# Edits to a minibinder against a MoaD/ThiS family protein

The target is a MoaD/ThiS family protein from the TACK group.

Target sequence: MKLTILFFSLFREYLGVDKIELDFNNPVSLREVLDFIDSRFNGKLSKLILNRDGSLRSDVHIVVNMNRINPMDSSKIILSDGDVIAILPAPAGG

Starting binder sequence: DLLKALKGYIKRLKRLIKKKLKKGEEVTDEQLGIVKNIVEIASKDLNEYVKKNKIKPEEEKLIKELRKEMKELFEKVKELQEKNEKKKQ

Predicted structure:
């Protein structure tokens, strides 16, 4: 099962990476993928996207394909082969 | 690697929208807003890439194709937003 994670704008610059390609032999949740990536970046991802209480910052969107995801639901989101997870800033003015 | 990442994502978004429409499924206003935002951000990141780098000949073709695909997706989003707006009347 192949997944692509894309970072845009300031997230791309801060993390120093455009994309991450992952290949799992088993089904994984969005939560498991985010935790895996955050560990790889020594907690830098969670510092960029989460408030201290663990909620998503209001200026961040996490998108699976074209669906915006609430991180509180991330353990319920099971990923499929070829899914794209995008991390991007929320629209200007918001 | 930015160009490949953007091209792959834009193509996937176009395919998902096309698939939903073939099944008679609605692309929601929230989904359309997200796709529009993605196209806008991708265009901005592409423009910055072009400003900051010397563009190789093979990249010129990829950039032209990518801009065309982003424009097409943006226009499709606008079309669907208009259709959804009429349904609310």
């Amino acid at each position: 099962m192949k997944l692509t994670i894309l970072f845009f704008s300031l997230f791309r610059e801060y993390l120093g990476v455009d994309k991450i390609e992952l290949d799992f032999n088993n089904p994984v949740s969005l939560r498991e993928v985010l935790d895996f990536i955050d560990s790889r970046f020594n907690g830098k991802l969670s510092k960029l996207i989460l408030n201290r209480d663990g909620s998503l910052r209001s200026d961040v969107h996490i998108v699976v394909n074209m669906n915006r995801i609430n991180p509180m639901d991330s353990s319920k989101i099971i990923l499929s082969d070829g899914d794209v997870i995008a991390i991007l800033p929320a629209p200007a003015g918001g | 690697d930015l160009l490949k990442a953007l091209k792959g994502y834009i193509k996937r978004l176009k395919r998902l929208i096309k698939k939903k429409l073939k099944k008679g499924e609605e692309v929601t206003d929230e989904q359309l807003g997200i796709v529009k935002n993605i196209v806008e951000i991708a265009s901005k990141d592409l423009n910055e890439y072009v400003k900051k780098n010397k563009i190789k000949p093979e990249e010129e073709k990829l950039i032209k194709e990518l801009r065309k695909e982003m424009k097409e997706l943006f226009e499709k989003v606008k079309e669907l937003q208009e259709k959804n707006e009429k349904k609310k009347q």

All structures and effects on binding described here are computed rather than measured.

## R12K and I34T

Binder Arg12, on helix 1, hydrogen-bonds to target Asn65 and the Gly82 backbone, touches Val84 and forms a salt bridge with Asp83. Ile34, on helix 2, rests against target Val63, Met66 and Arg68. Together, R12K and I34T give a predicted gain, and this variant becomes the template for further edits. Lys12 keeps the Gly82 bond and Val84 contact, while Thr34 touches only Val63. Contacts are mostly shed, so they do not explain the gain.

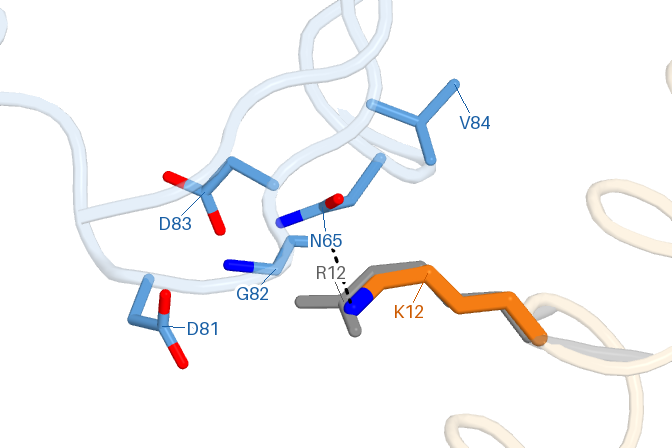
R12K near target Asn65, Gly82, Asp83 and Val84, with the old side chain gray, the new one orange and target residues blue. Here and below, any dashes link polar atoms that lie close in one sampled model; a bond that most other predictions lack is treated as absent in the text.

## E60K

E60K reverses the charge of binder Glu60, a helix 3 residue with no stable target contact. Predicted affinity is essentially unchanged, and the template stands. Lys60 also finds no partner, which probably accounts for the indifference.

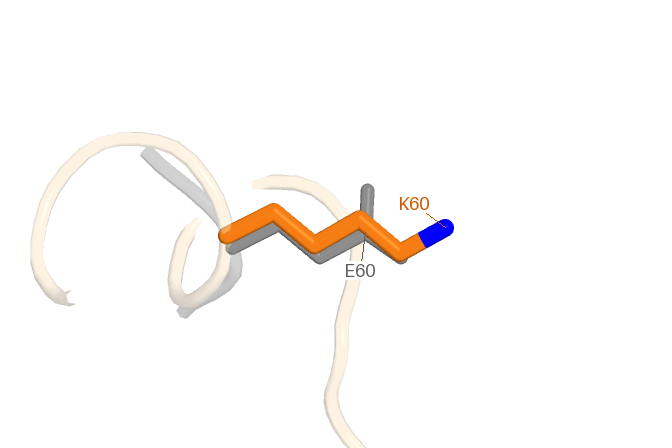
E60K, with no target residue near enough to draw.

## Y9M, L13W, I41A and E48R

Binder Tyr9 lies against target Leu6, Phe8, Val84 and Ala86 and hydrogen-bonds to the Asn65 backbone. Leu13 touches target Met66, Ile41 covers target Phe8, Leu88 and Pro89, and Glu48 sits near the like-charged target Glu13. Replacing all four is predicted to be severely damaging, and the variant is dropped.

Trp13 takes over the Val84, Ala86 and Asn65 contacts that Met9 loses. Ala41 reaches only Phe8, and Arg48 grazes target Ser9. Thinner hydrophobic coverage at positions 9 and 41 is a plausible cause, although no edit is isolated.

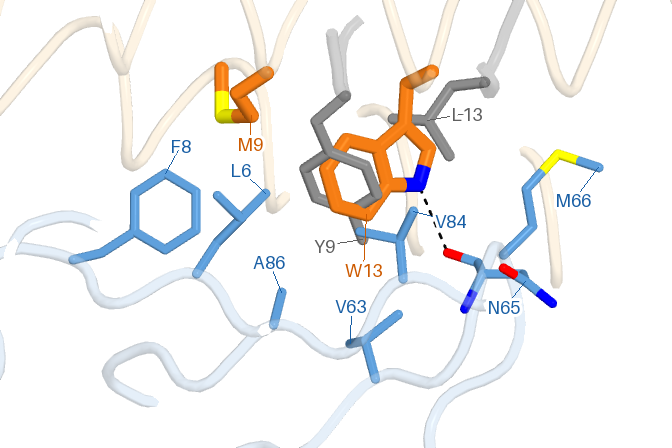
Y9M and L13W among target Leu6, Phe8, Asn65, Val84 and Ala86.

## A5G, L6E, V35I and N37S

These edits replace binder Ala5, Leu6, Val35 and Asn37, which touch target Lys19, Phe8, Met66 and Pro91, respectively. The set is predicted to be tolerated but is not adopted. Glu6 adds a salt bridge to target Arg12 and Ile35 retains Met66, whereas Gly5 and Ser37 only brush the surface. Small gains and losses may cancel.

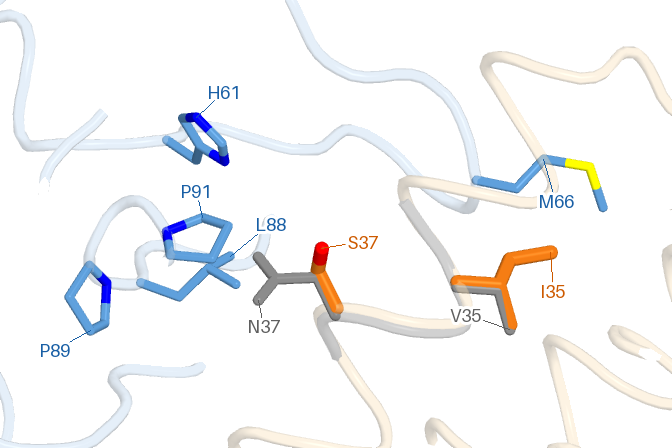
N37S and V35I beside target Met66, Pro89 and Pro91.

## T34I and M70I

T34I restores isoleucine where binder Thr34 meets target Val63, and M70I alters a helix 3 residue outside the interface. The variant is inferior by the score and is set aside. Ile34 regains target Arg68, binder Glu30 pairs with that arginine, and binder Asn37 bonds to the target's Pro89 backbone, so added contacts need not help. Threonine may suit position 34 better, though Ile70, still off the interface, could act through the fold.

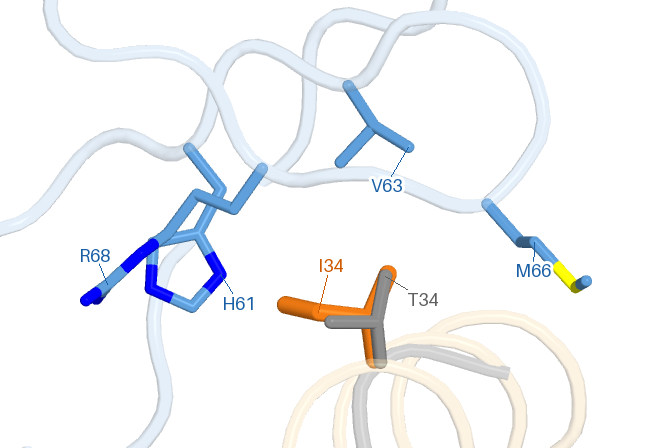
T34I with target His61, Val63, Met66 and Arg68.

## K52G

K52G removes the side chain of binder Lys52, which forms a salt bridge with target Glu13. The predicted effect is neutral, and the template keeps its lysine. Gly52 makes no lasting contact, suggesting that the ion pair contributes little, as is common for those exposed to water.

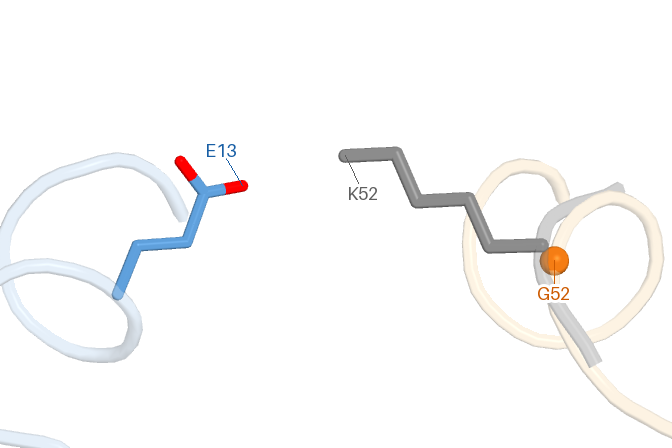
K52G and target Glu13.

## A5N, A42S, K44R and E59Q

Binder Ala5 touches target Lys19 and Ala42 skims target Phe8, while Lys44 and Glu59 have no persistent target partner. With the four edits, predicted affinity increases, and all enter the template. Asn5 hydrogen-bonds to Lys19 and reaches target Leu6, while the other three gain no contacts. A5N is thus the likeliest contributor, but it is not tested alone, and its hydrogen bond does not persist in later models.

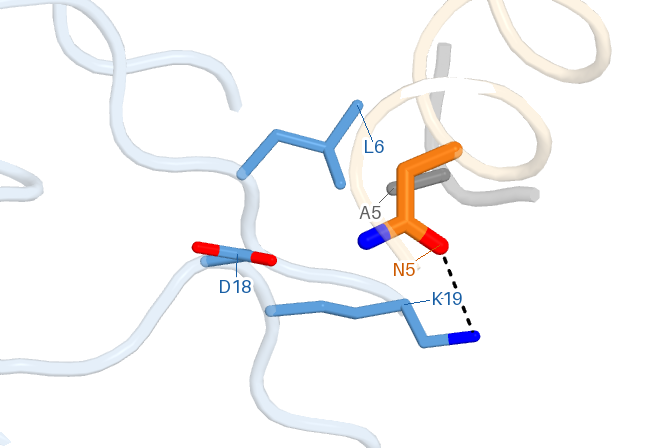
A5N beside target Leu6, Asp18 and Lys19.

## L2E and K12M

In the template, Leu2 leans on target Arg12, and Lys12 bonds to the target's Gly82 backbone while touching Val84. L2E with K12M is expected to hurt, so neither is kept. Glu2 forms a salt bridge with target Arg12, but Met12 retains only Val84, and binder Tyr9 loses its bond to target Asn65. The new ion pair may not repay the lost bonds to the target backbone.

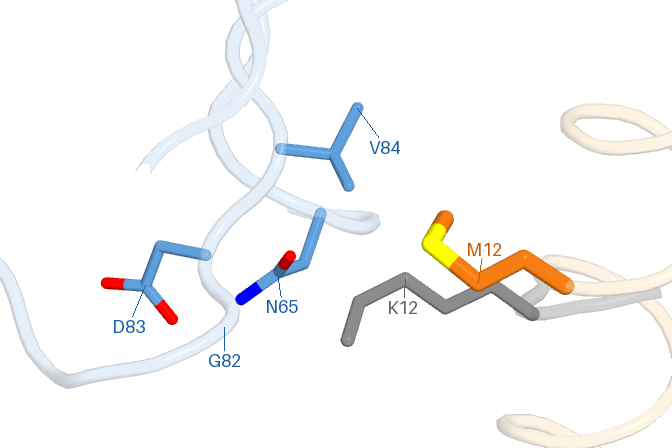
K12M near target Asn65, Gly82 and Val84.

## I41V

I41V trims one carbon from binder Ile41, which sits against target Phe8, Leu88 and Pro89. The edit is predicted to be advantageous and joins the template. Val41 has the same partners, so the contacts offer no direct explanation. A slightly smaller branched side chain may let helix 2 settle more comfortably on this hydrophobic patch.

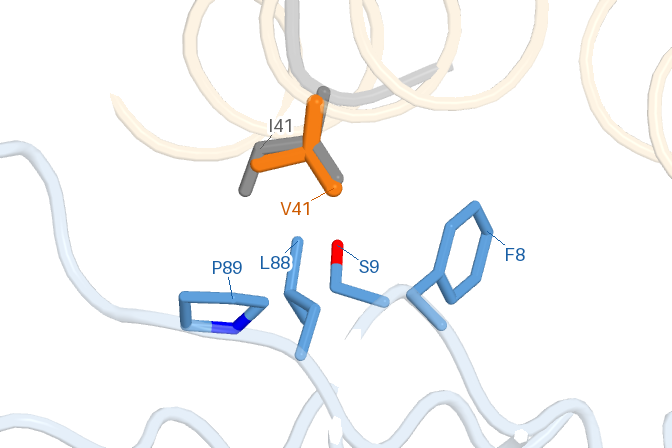
I41V against target Phe8, Leu88 and Pro89.

## L2M, L13Y, L16I and D45E

Binder Leu2, Leu13 and Leu16 touch target Arg12, Met66 and Asn65, respectively. Asp45 bonds to the backbone and side chain of target Ser9 and pairs with target Arg12. A large predicted loss follows from editing all four, and the template is retained.

Glu45 preserves the aspartate's interactions, Met2 makes only glancing contact, and Ile16 shifts to Met66. Tyr13 now bonds to the Asn65 backbone while binder Tyr9 no longer does, so the bulkier residue may be displacing its neighbour.

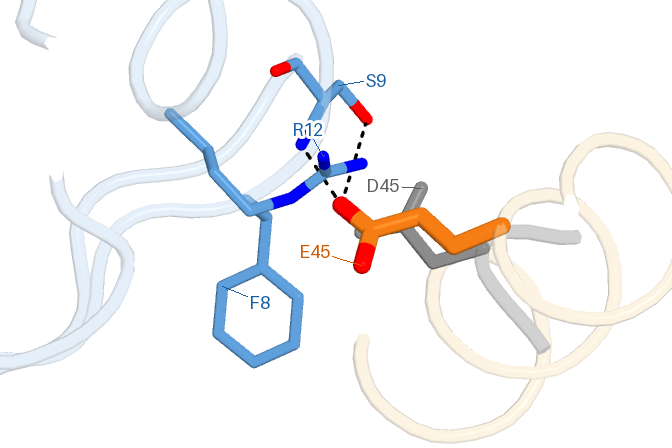
D45E with target Phe8, Ser9 and Arg12.

## L2I, V27I, Q31N and N37K

Binder Leu2 touches target Arg12, and the loop residue Val27 grazes target Met66. Gln31 contacts target Met66 and Asn67, while Asn37 bonds to the target's Pro89 backbone and touches Pro91. Predicted affinity decreases with these edits, which are discarded.

Ile2 and Asn31 each add a bond to the target backbone. However, Lys37 loses the Pro89 bond, and binder Ile27 and Val35 no longer reach Met66. The losses along helix 2 may outweigh the additions.

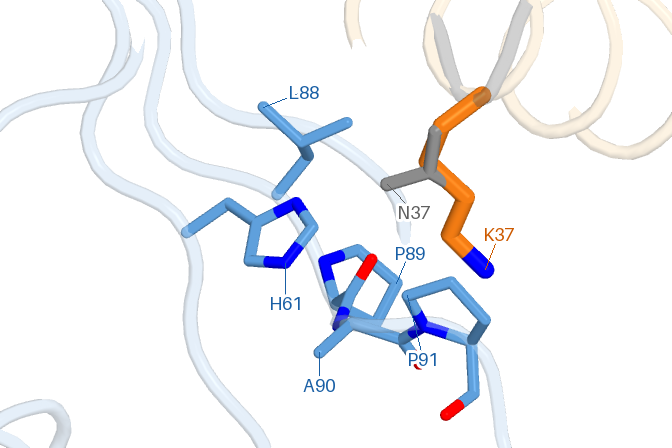
N37K near target His61, Pro89 and Pro91.

## L16I

Here L16I is made alone, where binder Leu16 lies against target Asn65. The variant is about level with the template by the score and does not replace it. Ile16 touches both Asn65 and Met66, so either aliphatic shape appears to fit. The earlier large loss involving L16I therefore probably arises from its companion edits or their combination.

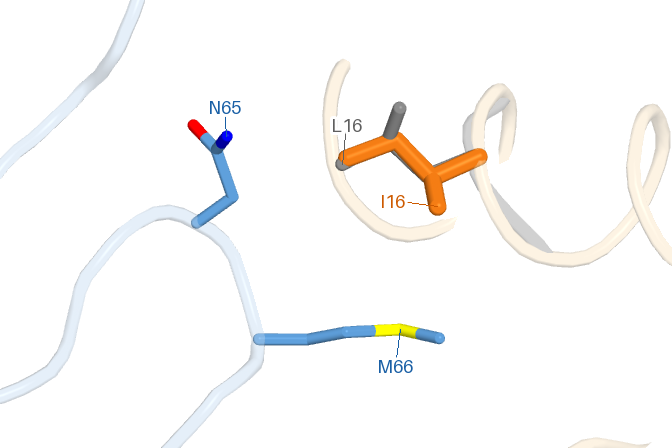
L16I beside target Asn65 and Met66.

## L16E

L16E puts a carboxylate in place of the same binder leucine next to target Asn65. It is predicted to be damaging, and leucine stays. Glu16 touches target Met66 instead, binder Leu13 loses that methionine, and binder Lys12 loses its bond to target Gly82. Since isoleucine is tolerated, the likely difficulty is a charge beside a nonpolar side chain, which may unsettle helix 1.

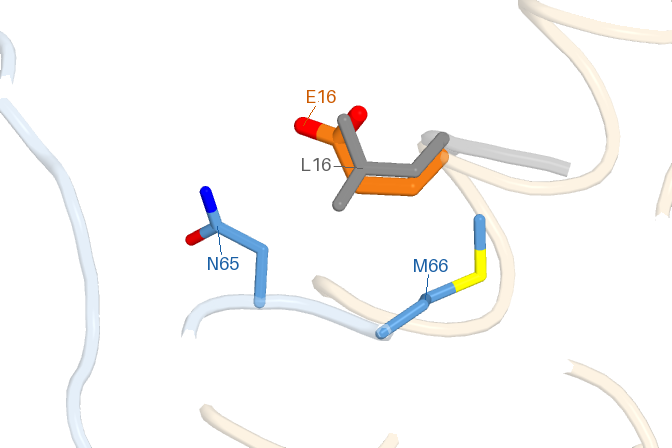
L16E beside target Asn65 and Met66.

## K20R

K20R conserves the positive charge of binder Lys20, which rests on target Met66. The edit is expected neither to help nor to hurt and is not carried forward. Arg20 makes the same contact, presumably because both residues offer a long aliphatic stem.

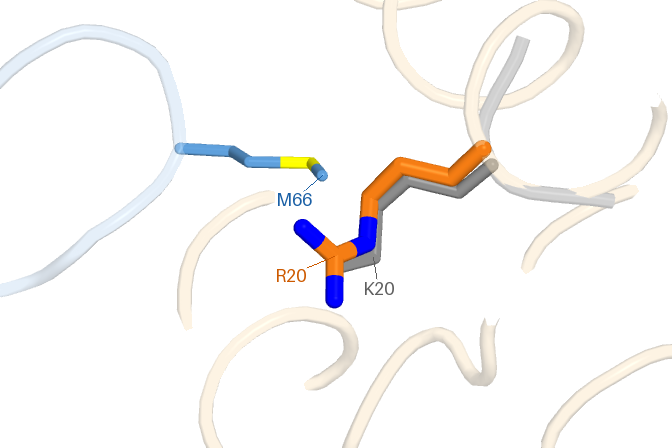
K20R and target Met66.

## N5Y, K12H, N37Q and D45S

Binder Asn5 touches target Leu6 and Lys19. Lys12, Asn37 and Asp45 bond to the target backbone at Gly82, Pro89 and Ser9, respectively, and Asp45 also pairs with target Arg12. The variant is far inferior by the score and is abandoned.

Tyr5, His12 and Gln37 find new hydrogen bonds to target Phe7, Asn65 and His61. Yet Ser45 gives up Ser9 and Arg12, the Gly82 bond disappears, and binder Tyr9 loses its Asn65 bond. Removing these polar anchors plausibly explains the loss, though their shares cannot be separated.

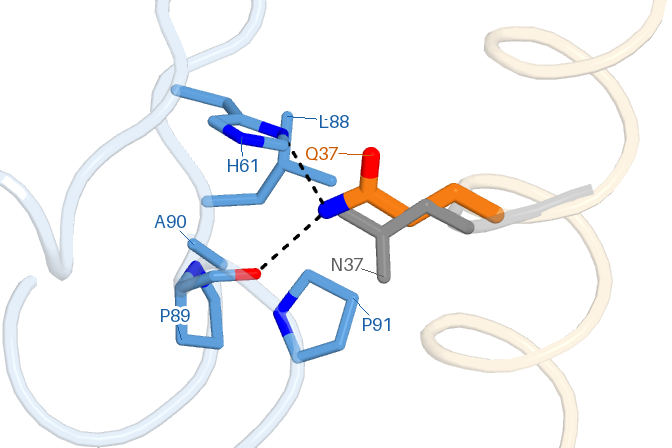
N37Q among target His61, Leu88, Pro89 and Pro91.

## Y9K, K12Y, I17V and I38M

Binder Tyr9 spans target Leu6, Phe8, Val84 and Ala86 and bonds to Asn65, while Lys12 bonds to target Gly82. Ile17 lightly touches target Met66, as Ile38 does Val63, Asn65 and Leu88. Predicted affinity decreases sharply with these edits, leaving the template unchanged.

Lys9 loses Val84, Ala86 and Asn65 and, despite bonding to the target's Phe7 backbone, brings positive charge near target Arg12. Tyr12 loses Gly82, Val17 remains marginal, and Met38 meets Phe8 and Leu88. Exchanging an aromatic ring for a repelled charge is probably part of the cost.

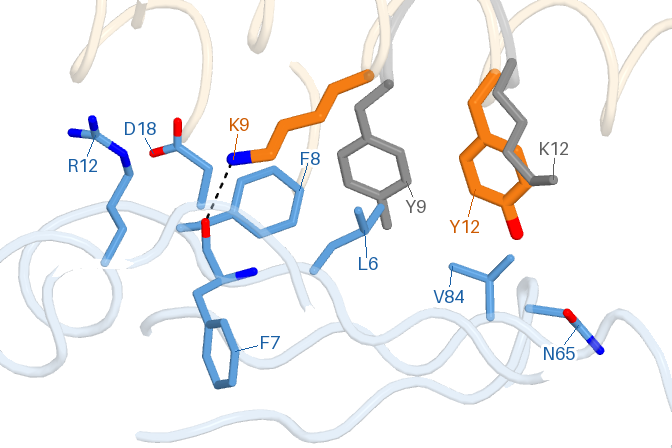
Y9K and K12Y, with the old binder laid onto the new pose, near target Leu6, Phe8, Arg12, Asn65 and Val84.

## The resulting design and the target's preferences

The best design is the I41V variant, which also carries A5N, R12K, I34T, A42S, K44R and E59Q. It is far superior to the start by the score, and its interface is predicted with confidence.

Final sequence: DLLKNLKGYIKKLKRLIKKKLKKGEEVTDEQLGTVKNIVEVSSRDLNEYVKKNKIKPEQEKLIKELRKEMKELFEKVKELQEKNEKKKQ

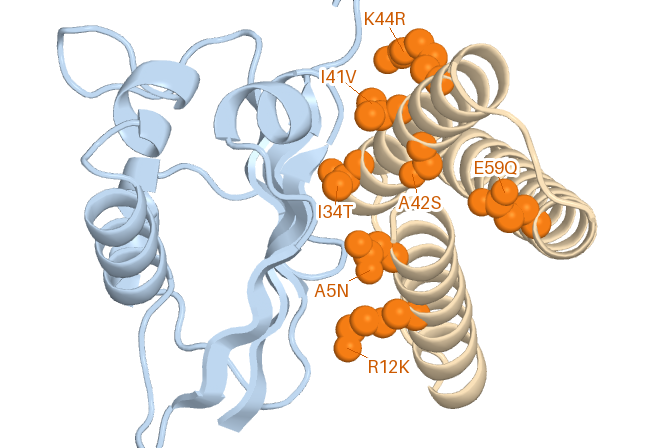
The final complex, with the target pale blue, the binder pale orange and side chains that differ from the start as orange spheres.

On binder helix 1, the predictions favor Tyr9, which covers target Leu6, Phe8, Val84 and Ala86 and bonds to the Asn65 backbone. That tyrosine bond is absent in every large predicted loss. They also favor Lys12 as a donor to target Gly82, and aliphatic residues at 13 and 16 beside target Met66 and Asn65.

On helix 2, they favor modest branched side chains: Thr34 on target Val63, and Val41 on target Phe8, Leu88 and Pro89. Polar anchoring comes from Gln31 at target Asn67, Asn37 at target Pro89, and Asp45 at target Ser9 and Arg12. Binder positions 20, 52 and 60 tolerate the edits tried.

The predictions argue directly against glutamate at binder position 16. Less certainly, because these edits come in groups, they disfavor replacing Tyr9, placing aromatics at 13, losing the backbone bond from 12, and shrinking 41 to alanine or 45 to serine.